# Side-chain swaps in a minibinder against Bifidobacterium dUTP diphosphatase

The target is dUTP diphosphatase from Bifidobacterium: MTLETLEIQPLTPNATVTRAHDSDAGLDLHCIEDFHIDGLGRIMVGTGIAINLPEGYMARVCPRSGLARNYGIDILGGIIDAGYRGEIKVILHNTSTSRVNFRCGDRIAQLVITPVETPRIRKVVNFTDTTERGGNGFGSTGR

The starting design is a 76-residue minibinder: SREEAIARLRAAARRLTPPEVRVRVYFEGGFYVIKARRGNVSLEVYVTDPEATLEAFRRMLRDDPDRGEEERKLLR

Backbone model:
């Protein structure tokens, strides 16, 4: 399965999306306001964009390695399911003890689009096949 | 107008890039778009406001610790 295009909708006048190489996995996400994160703090910030993910796909909000290396900035959460049409928001965590300041338009994360399986769940009493791994507790060598 | 904004963006992006860099500027889906390419090195910027589009393009051309040295070849 191949996704050829991704629809992106601007939600604010200063919405920004960038990508360095057209073969890169991630789209850059940019903040739409100035903000800061106190040492050891966290904040949720908007990006001013929404996306149209088709069924069978998800998006992941991923850290930028430069922010992690230089400022200790991490990402919390970040799974976006197909059907979400709201603004993509980024939860940033400052793992250092120093305040970090951001300006409107700074690149704060990257968005990676990934195929994902969403199978129907079948509940069973027992599996009908065996494997060499087996059930380490009960079916093979025991405990 | 949109056409005038595209023309201004194209001229500005041209001034920022060496002649070997292919630059395309257009409007689509609520975004002004600047695409720059030199061989297999490329840069794409999508922004809703023309002045912000140019600023985003300039910032992407600068040194960025997350970018390889090849993106710098797009800078005049």
């Amino acid at each position: 399965m191949t996704l050829e295009t991704l629809e992106i909708q601007p939600l604010t006048p200063n919405a920004t999306v960038t990508r360095a190489h057209d073969s890169d996995a991630g789209l850059d996400l940019h903040c739409i306001e100035d903000f800061h994160i106190d040492g050891l703090g966290r904040i949720m910030v908007g990006t001013g964009i929404a996306i149209n993910l088709p069924e069978g796909y998800m998006a992941r909000v991923c850290p930028r390695s430069g922010l992690a290396r230089n400022y200790g900035i991490d990402i919390l959460g970040g799974i976006i399911d197909a059907g979400y049409r709201g603004e993509i928001k980024v939860i940033l965590h400052n793992t250092s003890t120093s305040r970090v300041n951001f300006r409107c338009g700074d690149r704060i994360a990257q968005l990676v689009i990934t195929p994902v399986e969403t199978p129907r769940i079948r509940k069973v009493v027992n599996f009908t096949d065996t494997t060499e791994r087996g059930g380490n507790g009960f079916g093979s060598t025991g405990r | 107008s949109r056409e005038e904004a595209i023309a201004r963006l194209r001229a500005a992006a041209r001034r920022l890039t060496p002649p070997e860099v292919r630059v395309r500027v257009y409007f689509e889906g609520g975004f002004y778009v600047i695409k720059a390419r030199r061989g297999n090195v490329s840069l794409e910027v999508y922004v809703t406001d023309p002045e912000a589009t140019l600023e985003a393009f300039r910032r992407m051309l600068r040194d960025d610790p997350d970018r390889g040295e090849e993106e710098r070849k797009l800078l005049r």

All structures and binding changes described here are computed predictions, not laboratory measurements.

## The binder's sheet and neighbouring loops

Does Tyr46Asp strengthen, weaken or preserve binding to the target?

It weakens binding, by this estimate. In the starting design, Tyr46 on the binder's third strand makes a backbone hydrogen bond with target Val17 and lays its ring against that residue. The mutant has no reliably placed complex, so its contacts are unknown. A short, charged aspartate is probably a poor cover for a nonpolar valine.

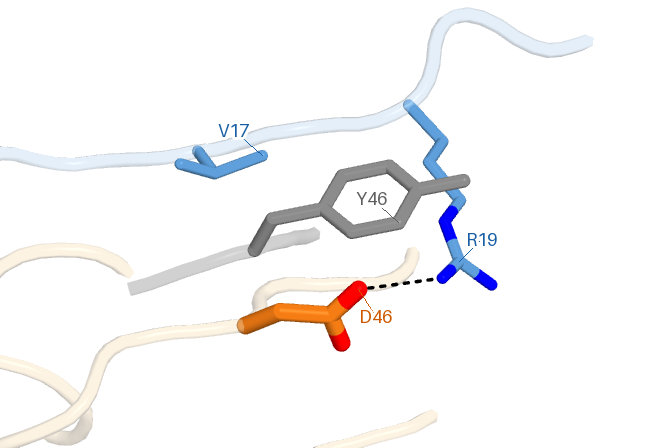
Tyr46Asp, with the old side chain in gray, the new one in orange, and target Val17 and Arg19 in blue. Each close-up shows one of several predicted models, with close polar atoms joined by dashes; the text goes by what most predictions agree on, which may be fewer bonds.

Should the Phe31Leu mutant bind worse than the starting design?

Yes, it is predicted to bind worse. Phe31, on the binder's second strand, rests against target Ile8 and Pro10, and with leucine there the binding arrangement becomes uncertain. Leucine is also hydrophobic, which suggests that this patch needs the reach or flat face of the ring.

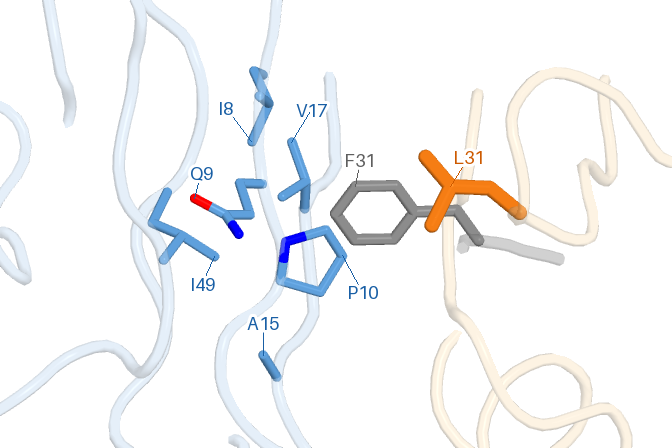
Phe31Leu, with target residues including Ile8, Gln9 and Pro10.

True or false: relative to the starting design, Asp64Asn would favor binding.

False; predicted binding is about the same. Binder loop residue Asp64 forms salt bridges with target Arg64 and Arg107. Asparagine gives up both, but hydrogen-bonds to Arg107 and lies against it. A neutral polar contact seems to serve about as well as the charge.

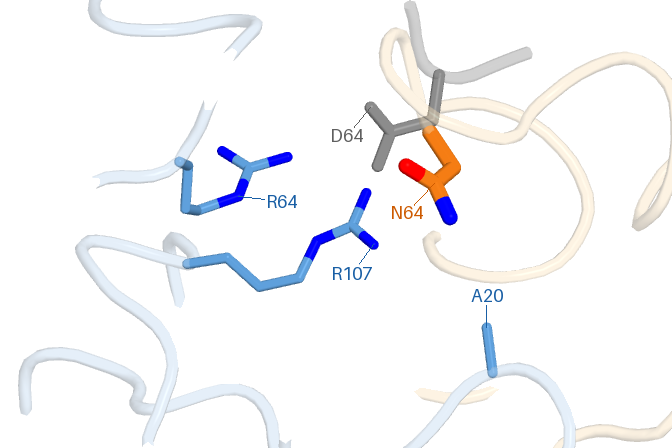
Asp64Asn beside target Ala20, Arg64 and Arg107.

In what direction, if any, would Tyr46Thr move binding?

Downward, in the prediction. The ring that covers target Val17 is removed again, and again no dependable complex emerges. Threonine is uncharged and well suited to strands, so the likeliest explanation for both swaps at this position is the loss of the large aromatic side chain.

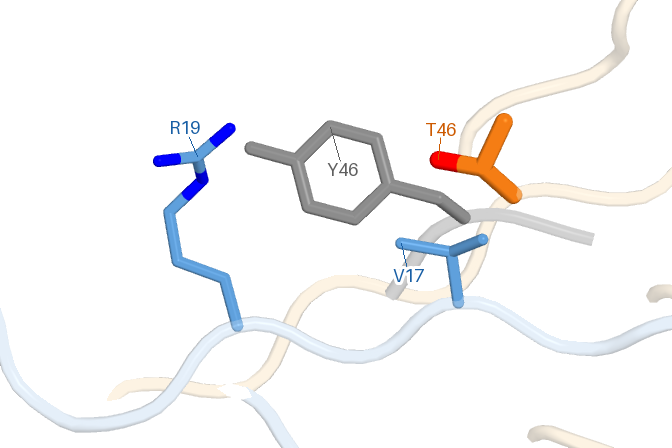
Tyr46Thr beside target Val17 and Arg19.

Is Asp49Phe likely to strengthen, weaken or preserve binding?

It preserves binding, by this estimate. Asp49, in the loop after the binder's third strand, only grazes target Pro13, whereas phenylalanine settles against it. Elsewhere, binder Ser42 gains a hydrogen bond to the target and binder Pro65 loses one. Aromatic rings often pair well with proline, but the added contact brings no net benefit here.

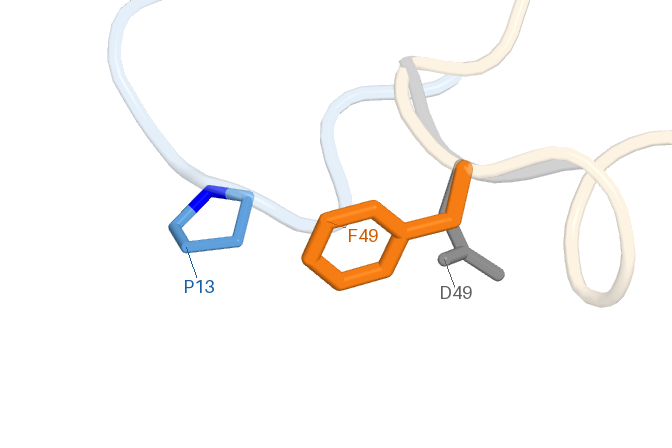
Asp49Phe next to target Pro13.

Would Leu43Arg leave the binder worse off than the starting design?

Yes, weaker binding is expected. Leu43, on the binder's third strand, makes a backbone hydrogen bond with target Ala20, and the mutant cannot be placed on the target with confidence. Arginine could form the same backbone bond, so that contact does not explain the result. A long, charged side chain may unsettle the binder's own packing.

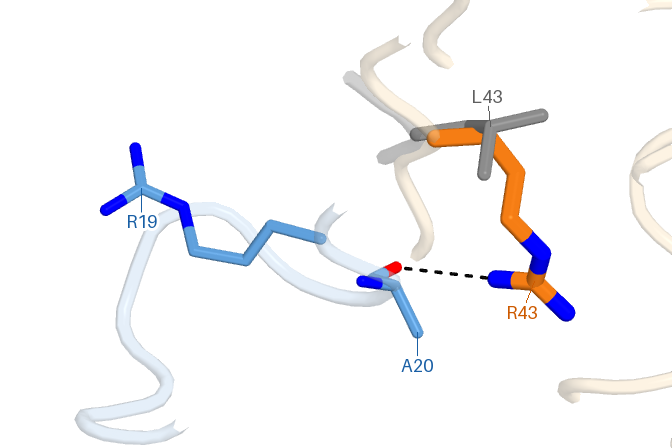
Leu43Arg with target Arg19 and Ala20.

True or false: Thr48Pro would improve on the starting design.

True, and the predicted gain is large. This mutant becomes the working design, on which further swaps are made. Thr48, just past the binder's third strand, touches target Pro10 and hydrogen-bonds to the backbone of Pro13 and Ala15. Proline gives up those bonds and nestles against all three residues.

Its neighbours also engage: binder Val47 meets target Asn14, and binder Asp49 forms a backbone hydrogen bond with target Pro13. Farther off, binder Asp66 loses its bond to target Ser65. Proline restricts the backbone, so it plausibly holds the loop in a shape that fits this part of the target.

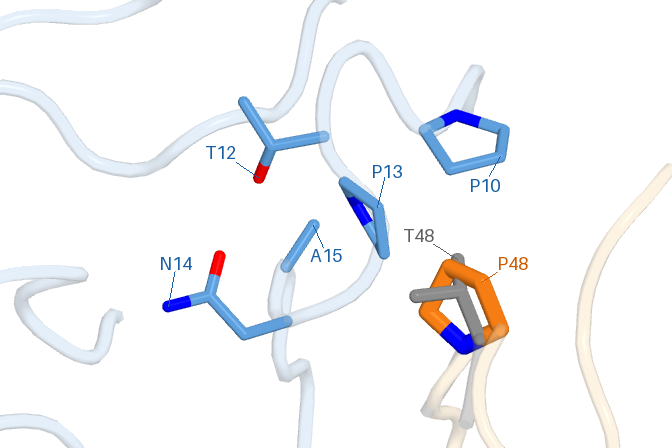
Thr48Pro among target Pro10, Thr12, Pro13, Asn14 and Ala15.

Which way, if at all, would Phe31Leu move binding now that the binder carries Pro48?

Sharply downward, according to the prediction. In the working design, Phe31 spans target Ile8, Gln9 and Pro10, while the leucine mutant once more lacks a trustworthy placement. The improved loop evidently cannot make up for the missing ring, and Phe31 stays.

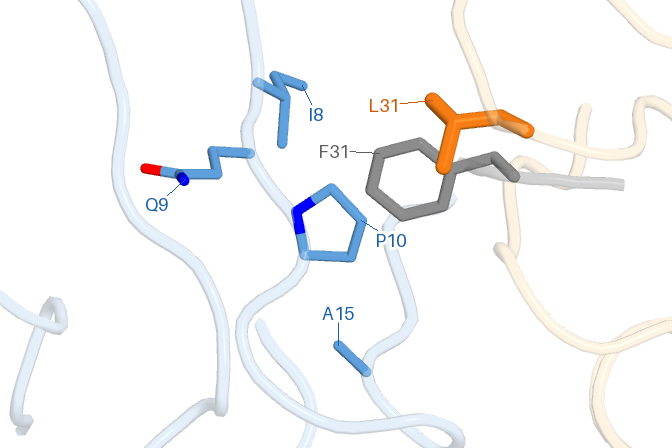
Phe31Leu with target Ile8, Gln9, Pro10 and Ala15.

## The binder's helices

Does Ala56Gln strengthen, weaken or preserve binding?

It weakens binding, by this estimate. Ala56, on the binder's second helix, hardly reaches target Thr16, while glutamine presses on both Thr16 and His30. Binder Phe31 and Arg67 also gain contacts, but the backbone bond between binder Asp49 and target Pro13 disappears. The larger side chain may nudge that loop out of its favored fit.

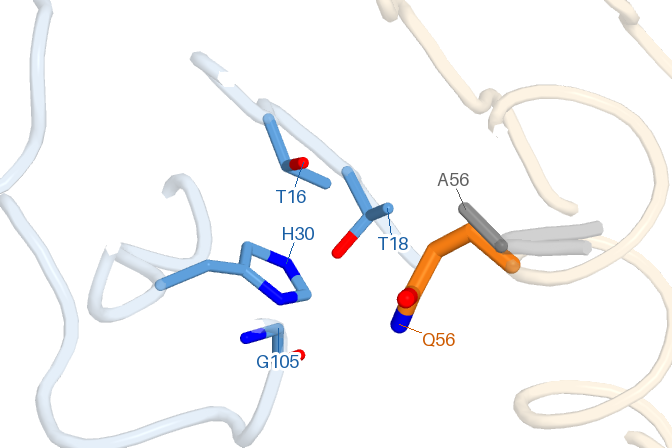
Ala56Gln facing target Thr16, Thr18, His30 and Gly105.

Should the Met60Glu mutant bind worse than the working design?

No, it is expected to bind about the same. Met60, on the same helix, lies against target Thr18 and Arg107. Glutamate keeps the Thr18 contact and forms a salt bridge with Arg107, but sits near the negative charge of target Asp28. Among other shifts, binder Arg67 gains a salt bridge and binder Arg59 loses one. These effects may cancel, and methionine is retained.

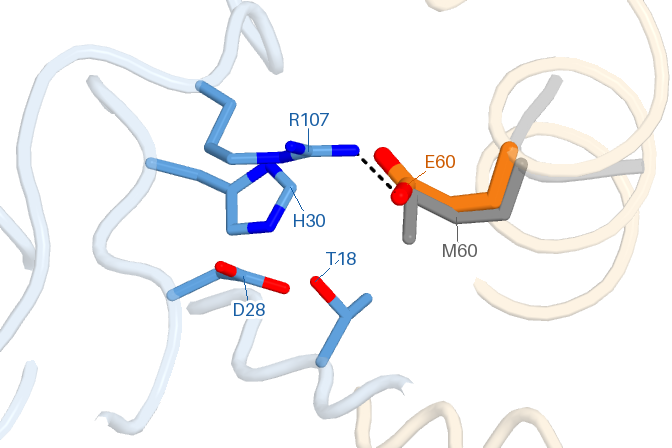
Met60Glu with target Thr18, Asp28, His30 and Arg107.

True or false: relative to the working design, Glu71Leu would favor binding.

True; predicted binding improves, and Leu71 joins Pro48 in the working design. Before the swap, Glu71 on the binder's third helix only brushes target His21. Leucine instead sits against target Ala20, which binder Arg67 now touches too. A nonpolar side chain probably suits the alanine's methyl group better than a carboxylate, which prefers to stay in water.

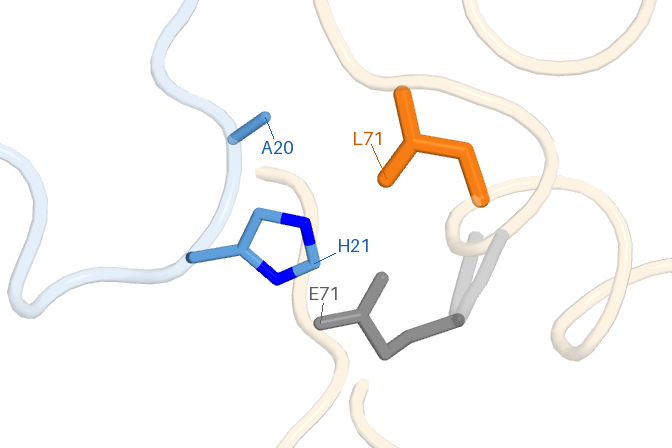
Glu71Leu near target Ala20 and His21, with the old binder laid onto the new pose.

In what direction, if any, would Ala52Val move binding?

Upward, as computed, so Val52 is carried forward too. Ala52, on the binder's second helix, has no consistent contact with the target. Valine reaches target Asn14, and binder Asp49 gains contact with target Pro13. The two extra methyl groups seem to fill a small space beside the target loop.

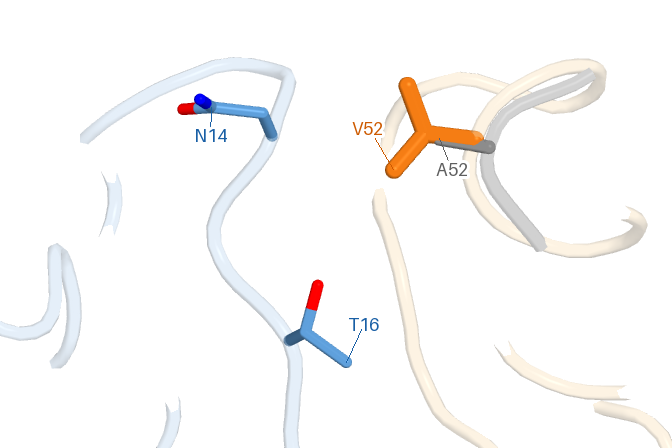
Ala52Val beside target Asn14 and Thr16.

## The polar contacts around the strand pairing

Would Arg37Val strengthen, weaken or preserve binding?

It preserves binding, by this estimate, and the working design is unchanged. Arg37, on the binder's second strand, forms a salt bridge with target Asp22, while valine makes no lasting contact. The bridge apparently contributes little, as is common where water competes for both charges.

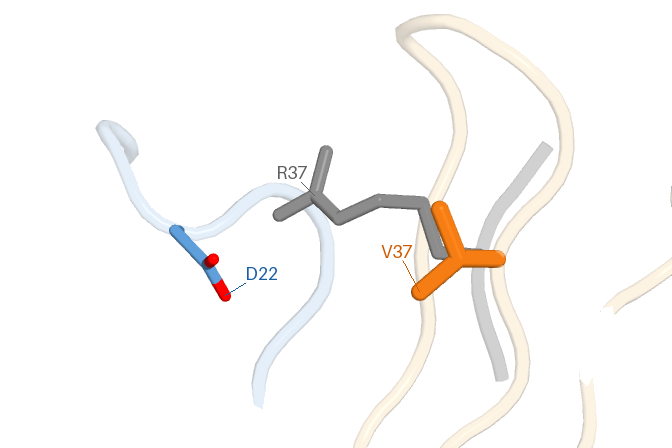
Arg37Val with target Asp22.

Is the Ser42Ile mutant likely to bind worse than the working design?

No, the two are predicted to bind about equally, and serine stays. Ser42, on the binder's third strand, pairs backbone to backbone with target His21 and also hydrogen-bonds through its side chain to the backbone of His21 and Asp22. Isoleucine keeps the pairing and trades the side-chain bonds for packing against His21. Nearby contacts reshuffle, including loss of the salt bridge from binder Arg37. The exchange appears to be roughly even.

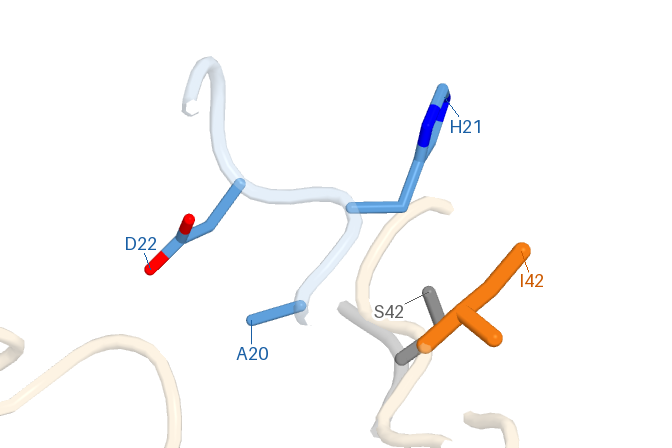
Ser42Ile alongside target Ala20, His21 and Asp22.

True or false: Arg59Gln would improve on the working design.

False; modelled binding is essentially unaffected, and the swap is not kept. Arg59, on the binder's second helix, forms a salt bridge with target Asp106 and a hydrogen bond to the backbone of Cys104, but lies near the positive target Arg103. Glutamine holds none of these contacts, while binder Pro65 gains a hydrogen bond to target Arg69. Shedding attraction and repulsion together may leave the balance where it was.

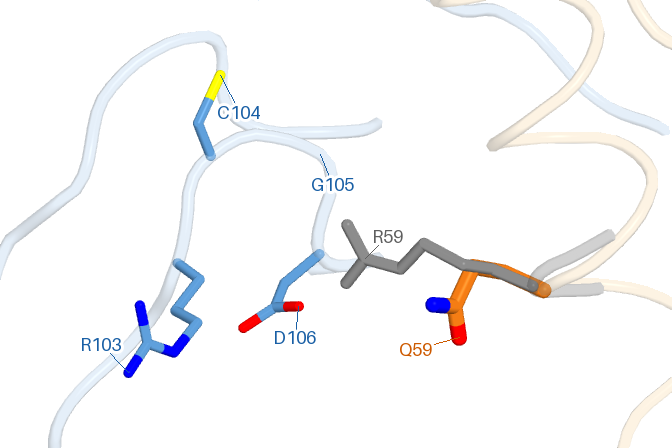
Arg59Gln opposite target Arg103, Cys104, Gly105 and Asp106.

Which way, if at all, would Arg67Phe move binding?

Downward, in the prediction. Binder loop residue Arg67 touches target Ala20 and forms a salt bridge with Asp28, though it sits close to the like charge of target Arg107. Phenylalanine finds no stable partner on the target. Binder Leu43 and Glu44 gain packing contacts, while hydrogen bonds from binder Ser42 and Arg59 are lost or rearranged. A bulky nonpolar ring may be ill suited to these charged surroundings.

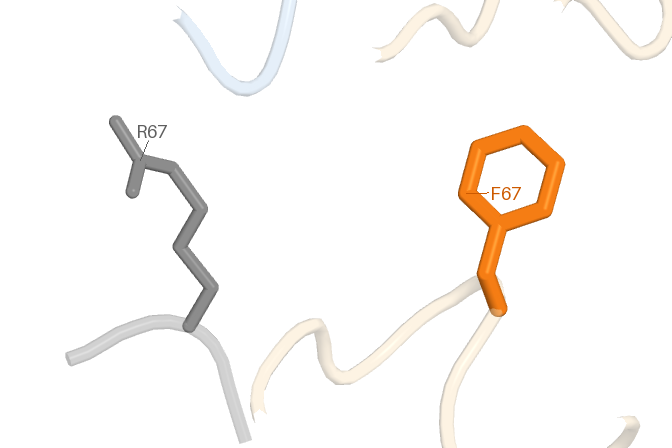
Arg67Phe, with the old binder laid onto the new pose.

Does Arg67Glu strengthen, weaken or preserve binding?

It preserves binding, by this estimate, and the working design keeps arginine. Glutamate loses the same contacts as phenylalanine and likewise makes no steady new ones. Losing those contacts therefore cannot by itself explain the phenylalanine result. The position may simply prefer a flexible, polar side chain of either charge.

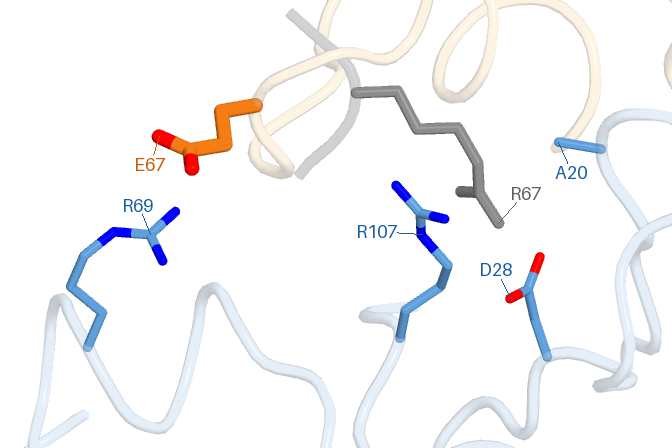
Arg67Glu with target Ala20, Asp28, Arg69 and Arg107.

## The interface as a whole

The best design overall is Thr48Pro/Ala52Val/Glu71Leu, which has a confidently modelled interface and is predicted to bind far better than the start.

Its sequence is: SREEAIARLRAAARRLTPPEVRVRVYFEGGFYVIKARRGNVSLEVYVPDPEVTLEAFRRMLRDDPDRGEELRKLLR

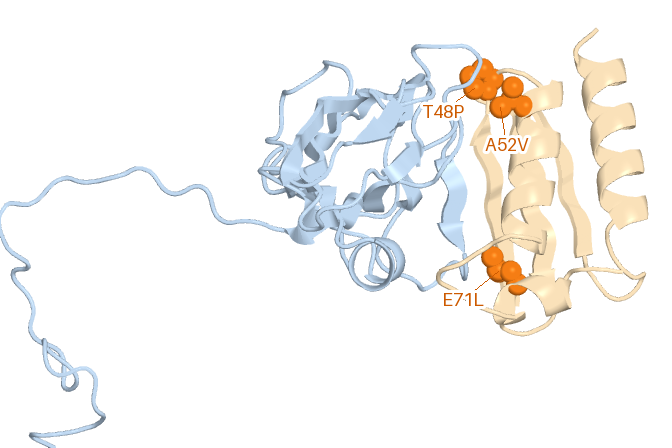
The final complex, with the target in pale blue, the binder in pale orange and the side chains of Thr48Pro/Ala52Val/Glu71Leu as orange spheres.

What does this target want from a binder?

The predictions favor a binder strand that pairs its backbone with target Val17, Arg19 and His21, supported by two aromatic side chains: Tyr46 over target Val17, and Phe31 across target Ile8 to Pro10. They also favor compact nonpolar contacts at both ends of that pairing. Proline at binder position 48, against target Pro10, Pro13 and Ala15, gives the largest gain. Valine at 52 beside target Asn14 and leucine at 71 on target Ala20 each add to it.

The polar contacts are more forgiving. Binder positions 37, 42, 49, 59, 60 and 64 each accept the one swap tried there, and 67 accepts a charge reversal, though these swaps are untested in combination. None of the side-chain salt bridges removed this way appears essential on its own.

The predictions disfavor replacing the rings at binder positions 31 and 46 with smaller side chains, or placing arginine at 43, glutamine at 56 or phenylalanine at 67. Extra contact alone is not enough: what they favor is nonpolar packing that fits while leaving the backbone pairing intact.